Designing a nanobody against a RelE/ParE family toxin

The target was a type II toxin-antitoxin system RelE/ParE family toxin from Micrococcaceae.

Target sequence: MSGYTPLLTEAALRALAGLSPRTAGPLLAFVCGSLAGDPRHRSHQLRGELADCRSARRGDYRVLIVLDEESRTMSVADISPRTTVYRTSQRCG

Starting nanobody, numbered sequentially along the chain: DVQLVESGGGLVQPGGSLRLSCAASESTFSLYRMAWYRQGPGEQRELVAVIFSNGSSAYADSVKGRFTISRDNAKNMVYLLMSNLRPEDTAVYYCNRRSRDPWGQGTQVTVSS

Predicted starting complex, target first:
Amino acid sequence: MSGYTPLLTEAALRALAGLSPRTAGPLLAFVCGSLAGDPRHRSHQLRGELADCRSARRGDYRVLIVLDEESRTMSVADISPRTTVYRTSQRCG
Amino acid sequence: DVQLVESGGGLVQPGGSLRLSCAASESTFSLYRMAWYRQGPGEQRELVAVIFSNGSSAYADSVKGRFTISRDNAKNMVYLLMSNLRPEDTAVYYCNRRSRDPWGQGTQVTVSS
């Protein structure tokens, strides 16, 4: 009855490192806290080729995640400005 | 569904290395996130490592720094290079796109002196 264990990819970590601490801190806290605690309510499933991904919004940023029910993990595939157009290379499988 | 065949397991001494391979039959394989899981005796299956189509990866804490996941999209292959193996790494290892796909037979890794 718990949330999911967050796993941040190198890409997600690099994205956070590129933001000011004032921006990155609350975003990381959101990802590892409320998002990981209840990702199905705090994100929405994407469509088409990205249907295995879910997206969550926090302010001007989107967090692309994949849930794995077997292991109860939440992989963070990407963190990007919400205006970014997702590409097929972001496919979550 | 994608058919996945794991190989490369075996018996190895503590501190040793092994490279596991995962071969996929479907040509769209390169577009998907791939992952390695393992299941020890009497244990639940756990995620070991994940690699996304762009090559970015993440690891479970228990293997971070010792295991490396990689992929060769031209050959539809995913690999897990395991170094500094420990007895607690003994398990059947599986590759899968996501846990809801059918599991293969896996490949046994046994770390024992």

Every structure and every effect on binding described here came from computational prediction, and none was measured.

1. The first round made the swap Phe52Gln in the nanobody's CDR2, where the phenyl ring lay against the target's Thr9, Val66, Ser75 and Ala77. This was predicted to diminish binding greatly, and the starting design remained the incumbent. The variant could not be placed reliably on the target. A flexible, polar amide was probably a poor substitute for a ring covering a largely nonpolar patch.

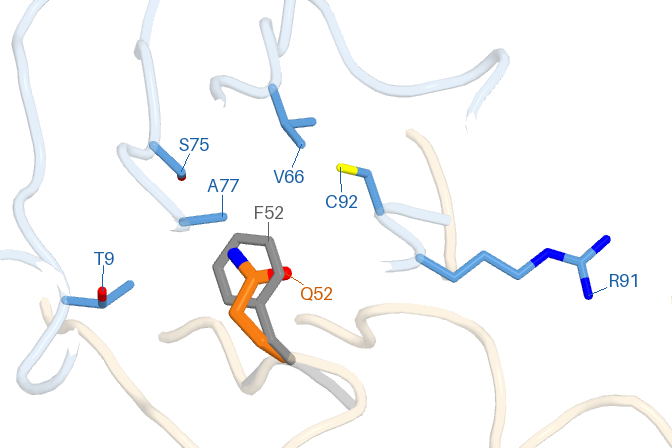
Phe52Gln near target Thr9, Val66, Ser75 and Ala77, with the old side chain in gray, the new one in orange and target residues in blue. The close-ups each come from a single predicted structure, whose polar contacts are dashed; only those that persist from model to model count as bonds in the text.

2. Ser56Leu replaced a CDR2 serine that hydrogen-bonded to the backbone of target Glu10 and Ala11, at the start of a helix. Predicted binding diminished sharply, and the swap was dropped. No dependable complex emerged, but leucine's side chain cannot form hydrogen bonds and may have left those backbone groups without a partner.

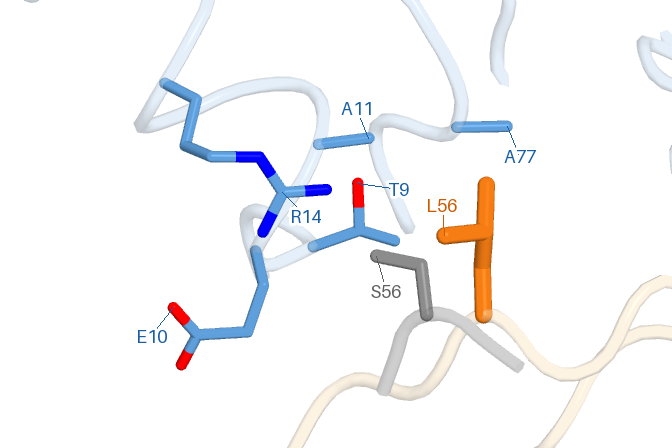
Ser56Leu beside target Thr9, Glu10 and Ala11.

3. Next door, Ser57Leu changed a residue whose main chain hydrogen-bonded to that of target Glu10. The swap was predicted to diminish binding, so serine stayed. The variant's placement was uncertain, and the original contact did not explain the loss, since leucine offers the same backbone groups.

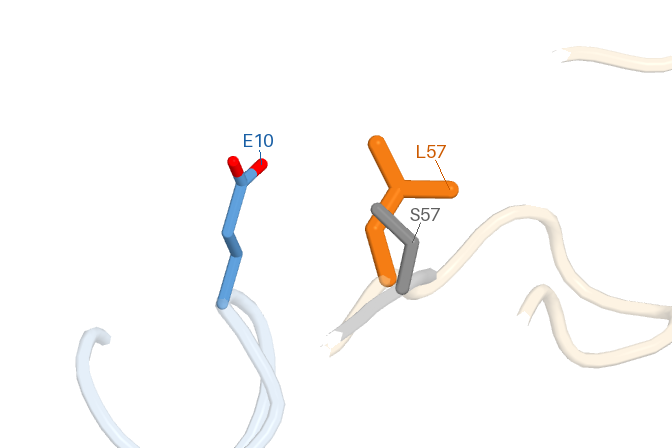
Ser57Leu with target Glu10.

4. Ala58Leu enlarged a CDR2 side chain that rested on target Leu7 and Thr9. Binding was expected to diminish greatly, and the incumbent stood. There was no trustworthy pose to inspect, though a space suited to a methyl group may simply have been too tight for leucine.

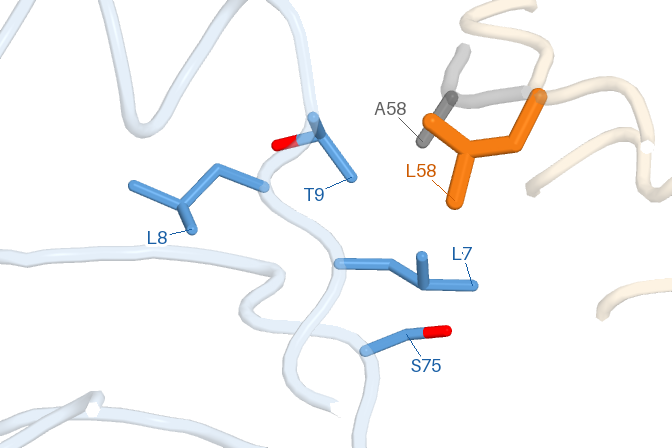
Ala58Leu alongside target Leu7, Leu8, Thr9 and Ser75.

5. This round combined Tyr32Pro/Ser53Lys. In CDR1, Tyr32 had hydrogen-bonded to target Arg91 and leaned on both it and Gly93, while Ser53 in CDR2 had bonded to the backbone of target Ser89. The pair was predicted to boost binding and became the incumbent. Pro32 made no lasting contact, but Lys53 formed a main-chain hydrogen bond with Gly93, the target's last residue. Nanobody Arg33 traded its salt bridge with target Asp68 for a bond to the backbone of target Cys92, and Phe52 lost touch with target Ser75. The gain may have come from a better hold on the target's C-terminal end, although this round alone could not credit either swap.

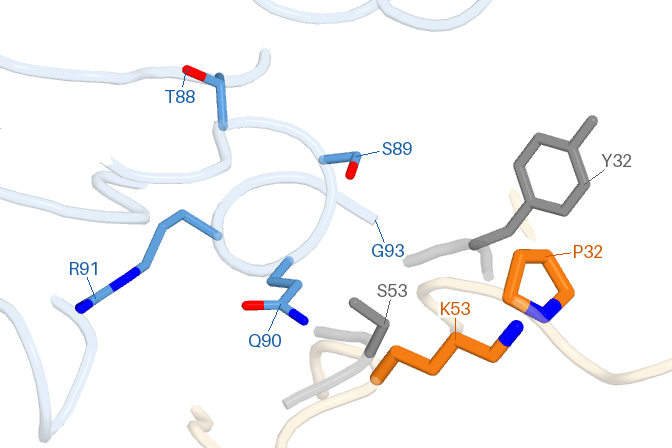
Tyr32Pro/Ser53Lys near target Ser89, Gln90, Arg91 and Gly93.

6. Lys53Ser restored the serine while keeping Pro32, removing the residue that paired with the backbone of target Gly93. The reversal was predicted to diminish binding markedly, so lysine was retained. Ser53 only grazed target Gln90 and Arg91. The backbone of nanobody Ser30 gained a bond to target Arg91, and Phe52 again reached target Ser75, but these did not compensate. Lysine therefore mattered, at least alongside Pro32, perhaps by favoring the loop position that met Gly93.

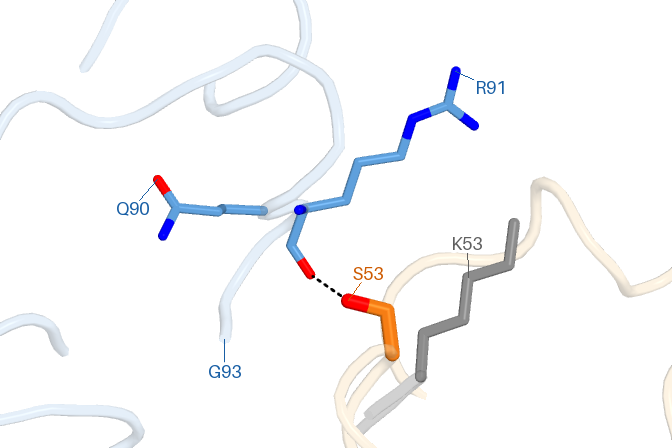
Lys53Ser with target Gln90, Arg91 and Gly93.

7. In CDR1, Arg33Tyr exchanged the arginine that lay on target Val66 and bonded to the backbone of target Cys92. Computed binding diminished steeply, and the swap was set aside. No convincing pose was found. Tyrosine presumably could not reproduce arginine's flexible reach, charge and hydrogen bonding.

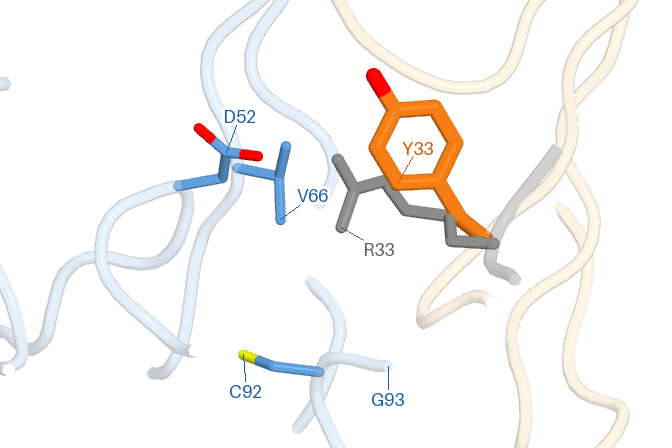
Arg33Tyr laid onto the earlier design's pose, near target Asp52, Val66, Cys92 and Gly93.

8. Phe52Ile put a branched aliphatic side chain in place of the ring, which by now touched target Thr9, Val66, Ala77 and Cys92. It was predicted to diminish binding severely, leaving the incumbent in place. The complex was too uncertain to read. Taken with the glutamine result, this suggested that the patch needed the ring's size and flat shape as well as its nonpolar character.

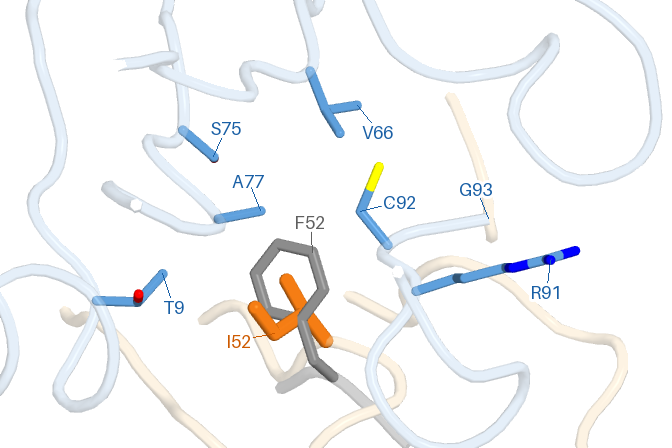
Phe52Ile among target Thr9, Val66, Ala77 and Cys92.

9. Ser57Phe/Ala58Ser altered two CDR2 neighbors, the first paired with the backbone of target Glu10 and the second seated on target Leu7 and Thr9. Together they greatly diminished predicted binding, and neither was kept. Without a reliable pose or either swap tested alone, the cause stayed open. A bulky ring beside the glutamate or a hydroxyl against the leucine could each have been costly.

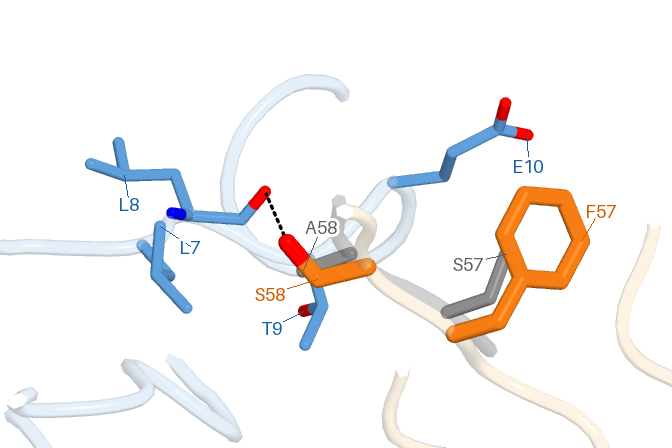
Ser57Phe/Ala58Ser along target Leu7, Leu8, Thr9 and Glu10.

10. Phe52Tyr/Ser57Thr added a hydroxyl to the ring covering target Thr9, Val66, Ala77 and Cys92, and a methyl to the residue paired with target Glu10. The prediction was for much diminished binding, so the incumbent held. Tyr52 hydrogen-bonded to target Ser75 but lost Val66, while Thr57 kept the backbone bond and added another to Glu10. At target Glu70, nanobody Arg45 came into contact and Ser99 withdrew. The new hydrogen bonds may not have repaid the lost nonpolar packing, though the two swaps were not separated.

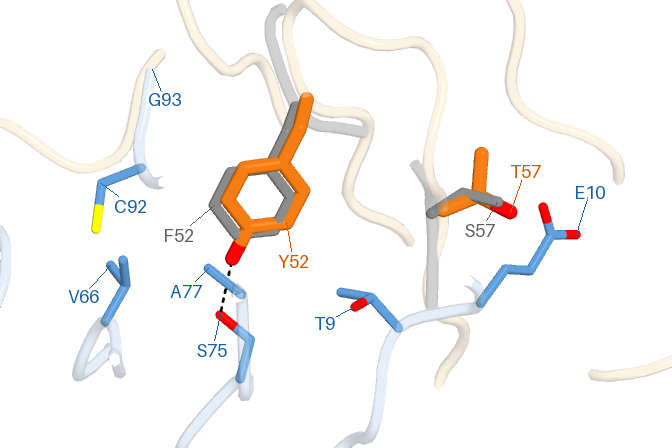
Phe52Tyr/Ser57Thr with target Thr9, Glu10, Val66, Ser75 and Ala77.

11. Arg33Tyr/Lys53Tyr changed two residues at the target's C-terminal end: Arg33 contacted target Val66 and Cys92, and Lys53 paired with target Gly93. Binding was predicted to diminish drastically, and the pair was discarded. The variant had no well-defined placement. Arg33Tyr had been very damaging alone, so little could be inferred about Tyr53.

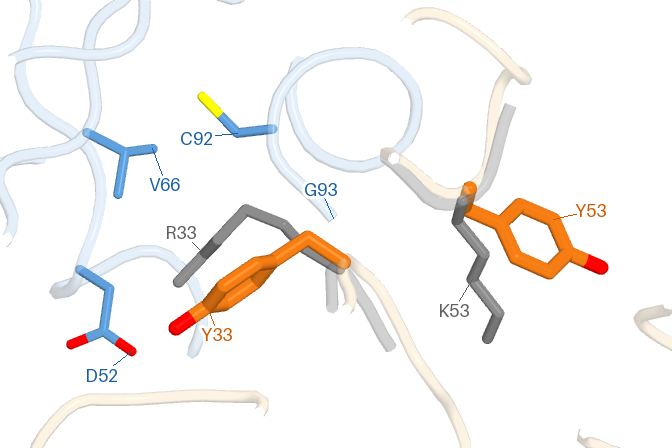
Arg33Tyr/Lys53Tyr laid onto the earlier design's pose, near target Asp52, Val66, Cys92 and Gly93.

12. Asn54Tyr replaced a CDR2 residue that only brushed target Gln90. Predicted binding was essentially unchanged, and the incumbent kept its asparagine. The tyrosine settled against Gln90, while nanobody Arg98 lost its packing against target Asp52. The position seemed to have room for a ring but little to gain from one.

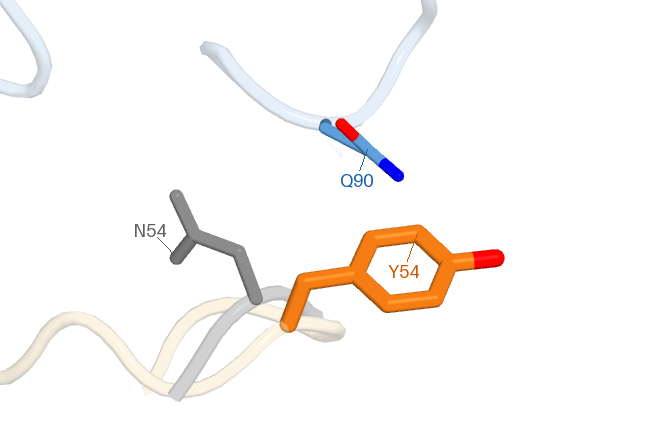
Asn54Tyr beside target Gln90.

13. Arg33Leu put a purely nonpolar side chain where arginine met target Val66 and the backbone of Cys92. This was predicted to diminish binding strongly, and arginine stayed. No credible pose resulted. With tyrosine also disfavored, nonpolar contact with Val66 appeared insufficient, pointing to a role for arginine's length and charged tip.

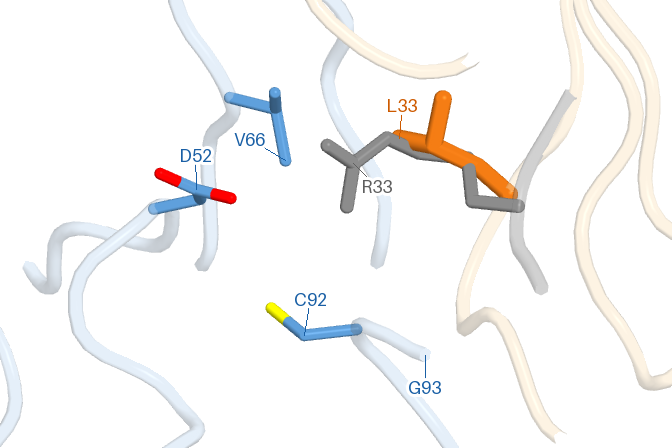
Arg33Leu laid onto the earlier design's pose, with target Asp52, Val66, Cys92 and Gly93.

14. Ser57Arg/Ser99Pro changed the backbone partner of target Glu10, along with a CDR3 serine that hydrogen-bonded to target Asp68 and touched Glu70. Binding was expected to stay about the same, and neither swap was carried forward. Arg57 preserved the backbone bond, lay along Glu10 and formed a salt bridge with it. Pro99 rested on Asp68 and Glu70 without the hydrogen bond, and nanobody Arg98 lost its packing against target Asp52. Gains and losses may have canceled, or both swaps may have mattered little.

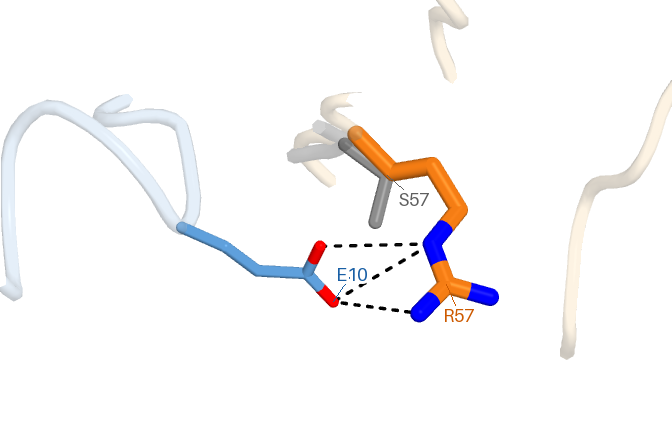
The Ser57Arg swap with target Glu10.

15. Arg98His replaced the CDR3 arginine that lay against target Asp52 and formed a salt bridge with it. The swap was predicted to boost binding and joined the incumbent. His98 sat instead on Val66 and Asp68, both in a target strand, and nanobody Lys53 gained packing against target Gly93. A compact ring fitted to the strand was apparently worth more than the salt bridge, perhaps because a long, charged side chain is costly to immobilize and desolvate.

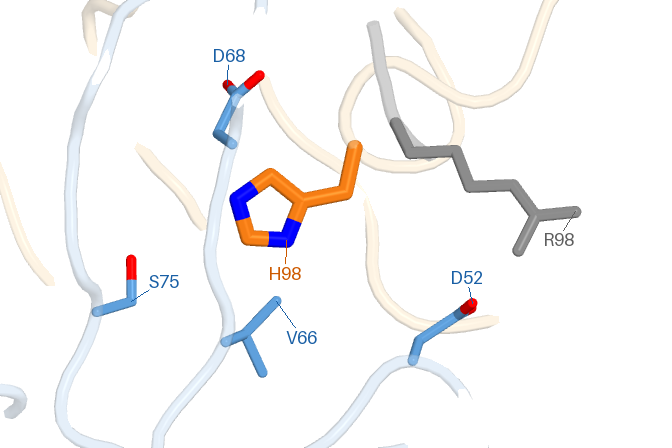
Arg98His among target Asp52, Val66, Asp68 and Ser75.

16. Leu31Gln changed a CDR1 residue that had no persistent contact with the target. Modelled binding diminished, so leucine was kept. Glutamine made no consistent contact either, leaving the result unexplained by the interface. An effect on the shape of the loop carrying Arg33 was one possibility.

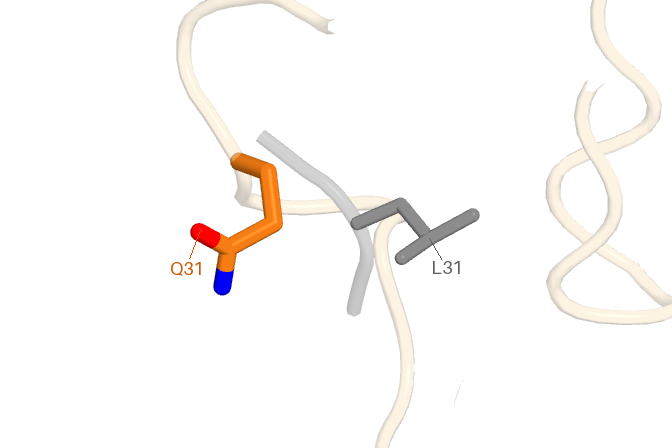
Leu31Gln with the old nanobody laid onto the new pose and no target residue close enough to be drawn.

17. Ser56Asn changed the CDR2 serine that, in the incumbent, hydrogen-bonded to the backbone of target Ala11. It was predicted to boost binding and was adopted. Asn56 nestled against target Thr9 and Ala11, hydrogen-bonding to Thr9 and to the backbones of Glu10, Ala11 and Ala77. Nanobody Phe52 also reached target Gly93, and Asn54 bonded to the backbone of target Gln90. Asparagine is close to leucine in size, so the contrast with round 2 suggested that this site rewarded an amide able to both donate and accept hydrogen bonds.

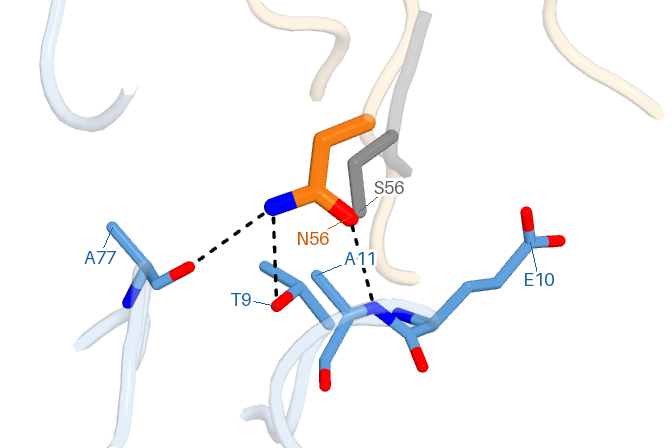
Ser56Asn with target Thr9, Glu10, Ala11 and Ala77.

The best design overall carried Tyr32Pro/Ser53Lys/Ser56Asn/Arg98His. Together these swaps were predicted to boost binding greatly over the start, and the interface was modelled with confidence.

Final nanobody: DVQLVESGGGLVQPGGSLRLSCAASESTFSLPRMAWYRQGPGEQRELVAVIFKNGNSAYADSVKGRFTISRDNAKNMVYLLMSNLRPEDTAVYYCNRHSRDPWGQGTQVTVSS

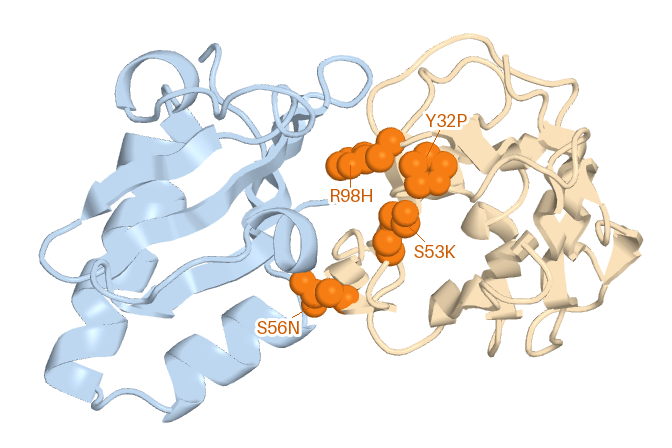
The whole final complex, with the target in pale blue, the nanobody in pale orange and the side chains that differ from the start as orange spheres.

Against this target, the predictions favored a binder anchored by CDR2. That meant phenylalanine at 52 over target Thr9, Val66, Ala77 and Cys92, a compact polar amide at 56 for the backbone around target Glu10 and Ala11, and a small alanine at 58 against target Leu7. The target's C-terminal end was best held by nanobody Lys53, adopted together with Pro32, and by Arg33, which in the final model also formed a salt bridge with target Asp52. In CDR3, histidine at 98 was preferred to arginine and covered target Val66 and Asp68. The framework, never varied, added Tyr37 on target Asp68, Leu47 on target Leu7 and Thr73, and Trp103 on target Glu70.

The predictions tolerated Asn54Tyr and Ser57Arg/Ser99Pro without rewarding them, so an extra contact was not in itself a gain. They argued against replacing nanobody Phe52 or Arg33, returning Lys53 to serine, putting leucine at 56, 57 or 58, and assuming that Leu31 was free to change because it lay off the interface.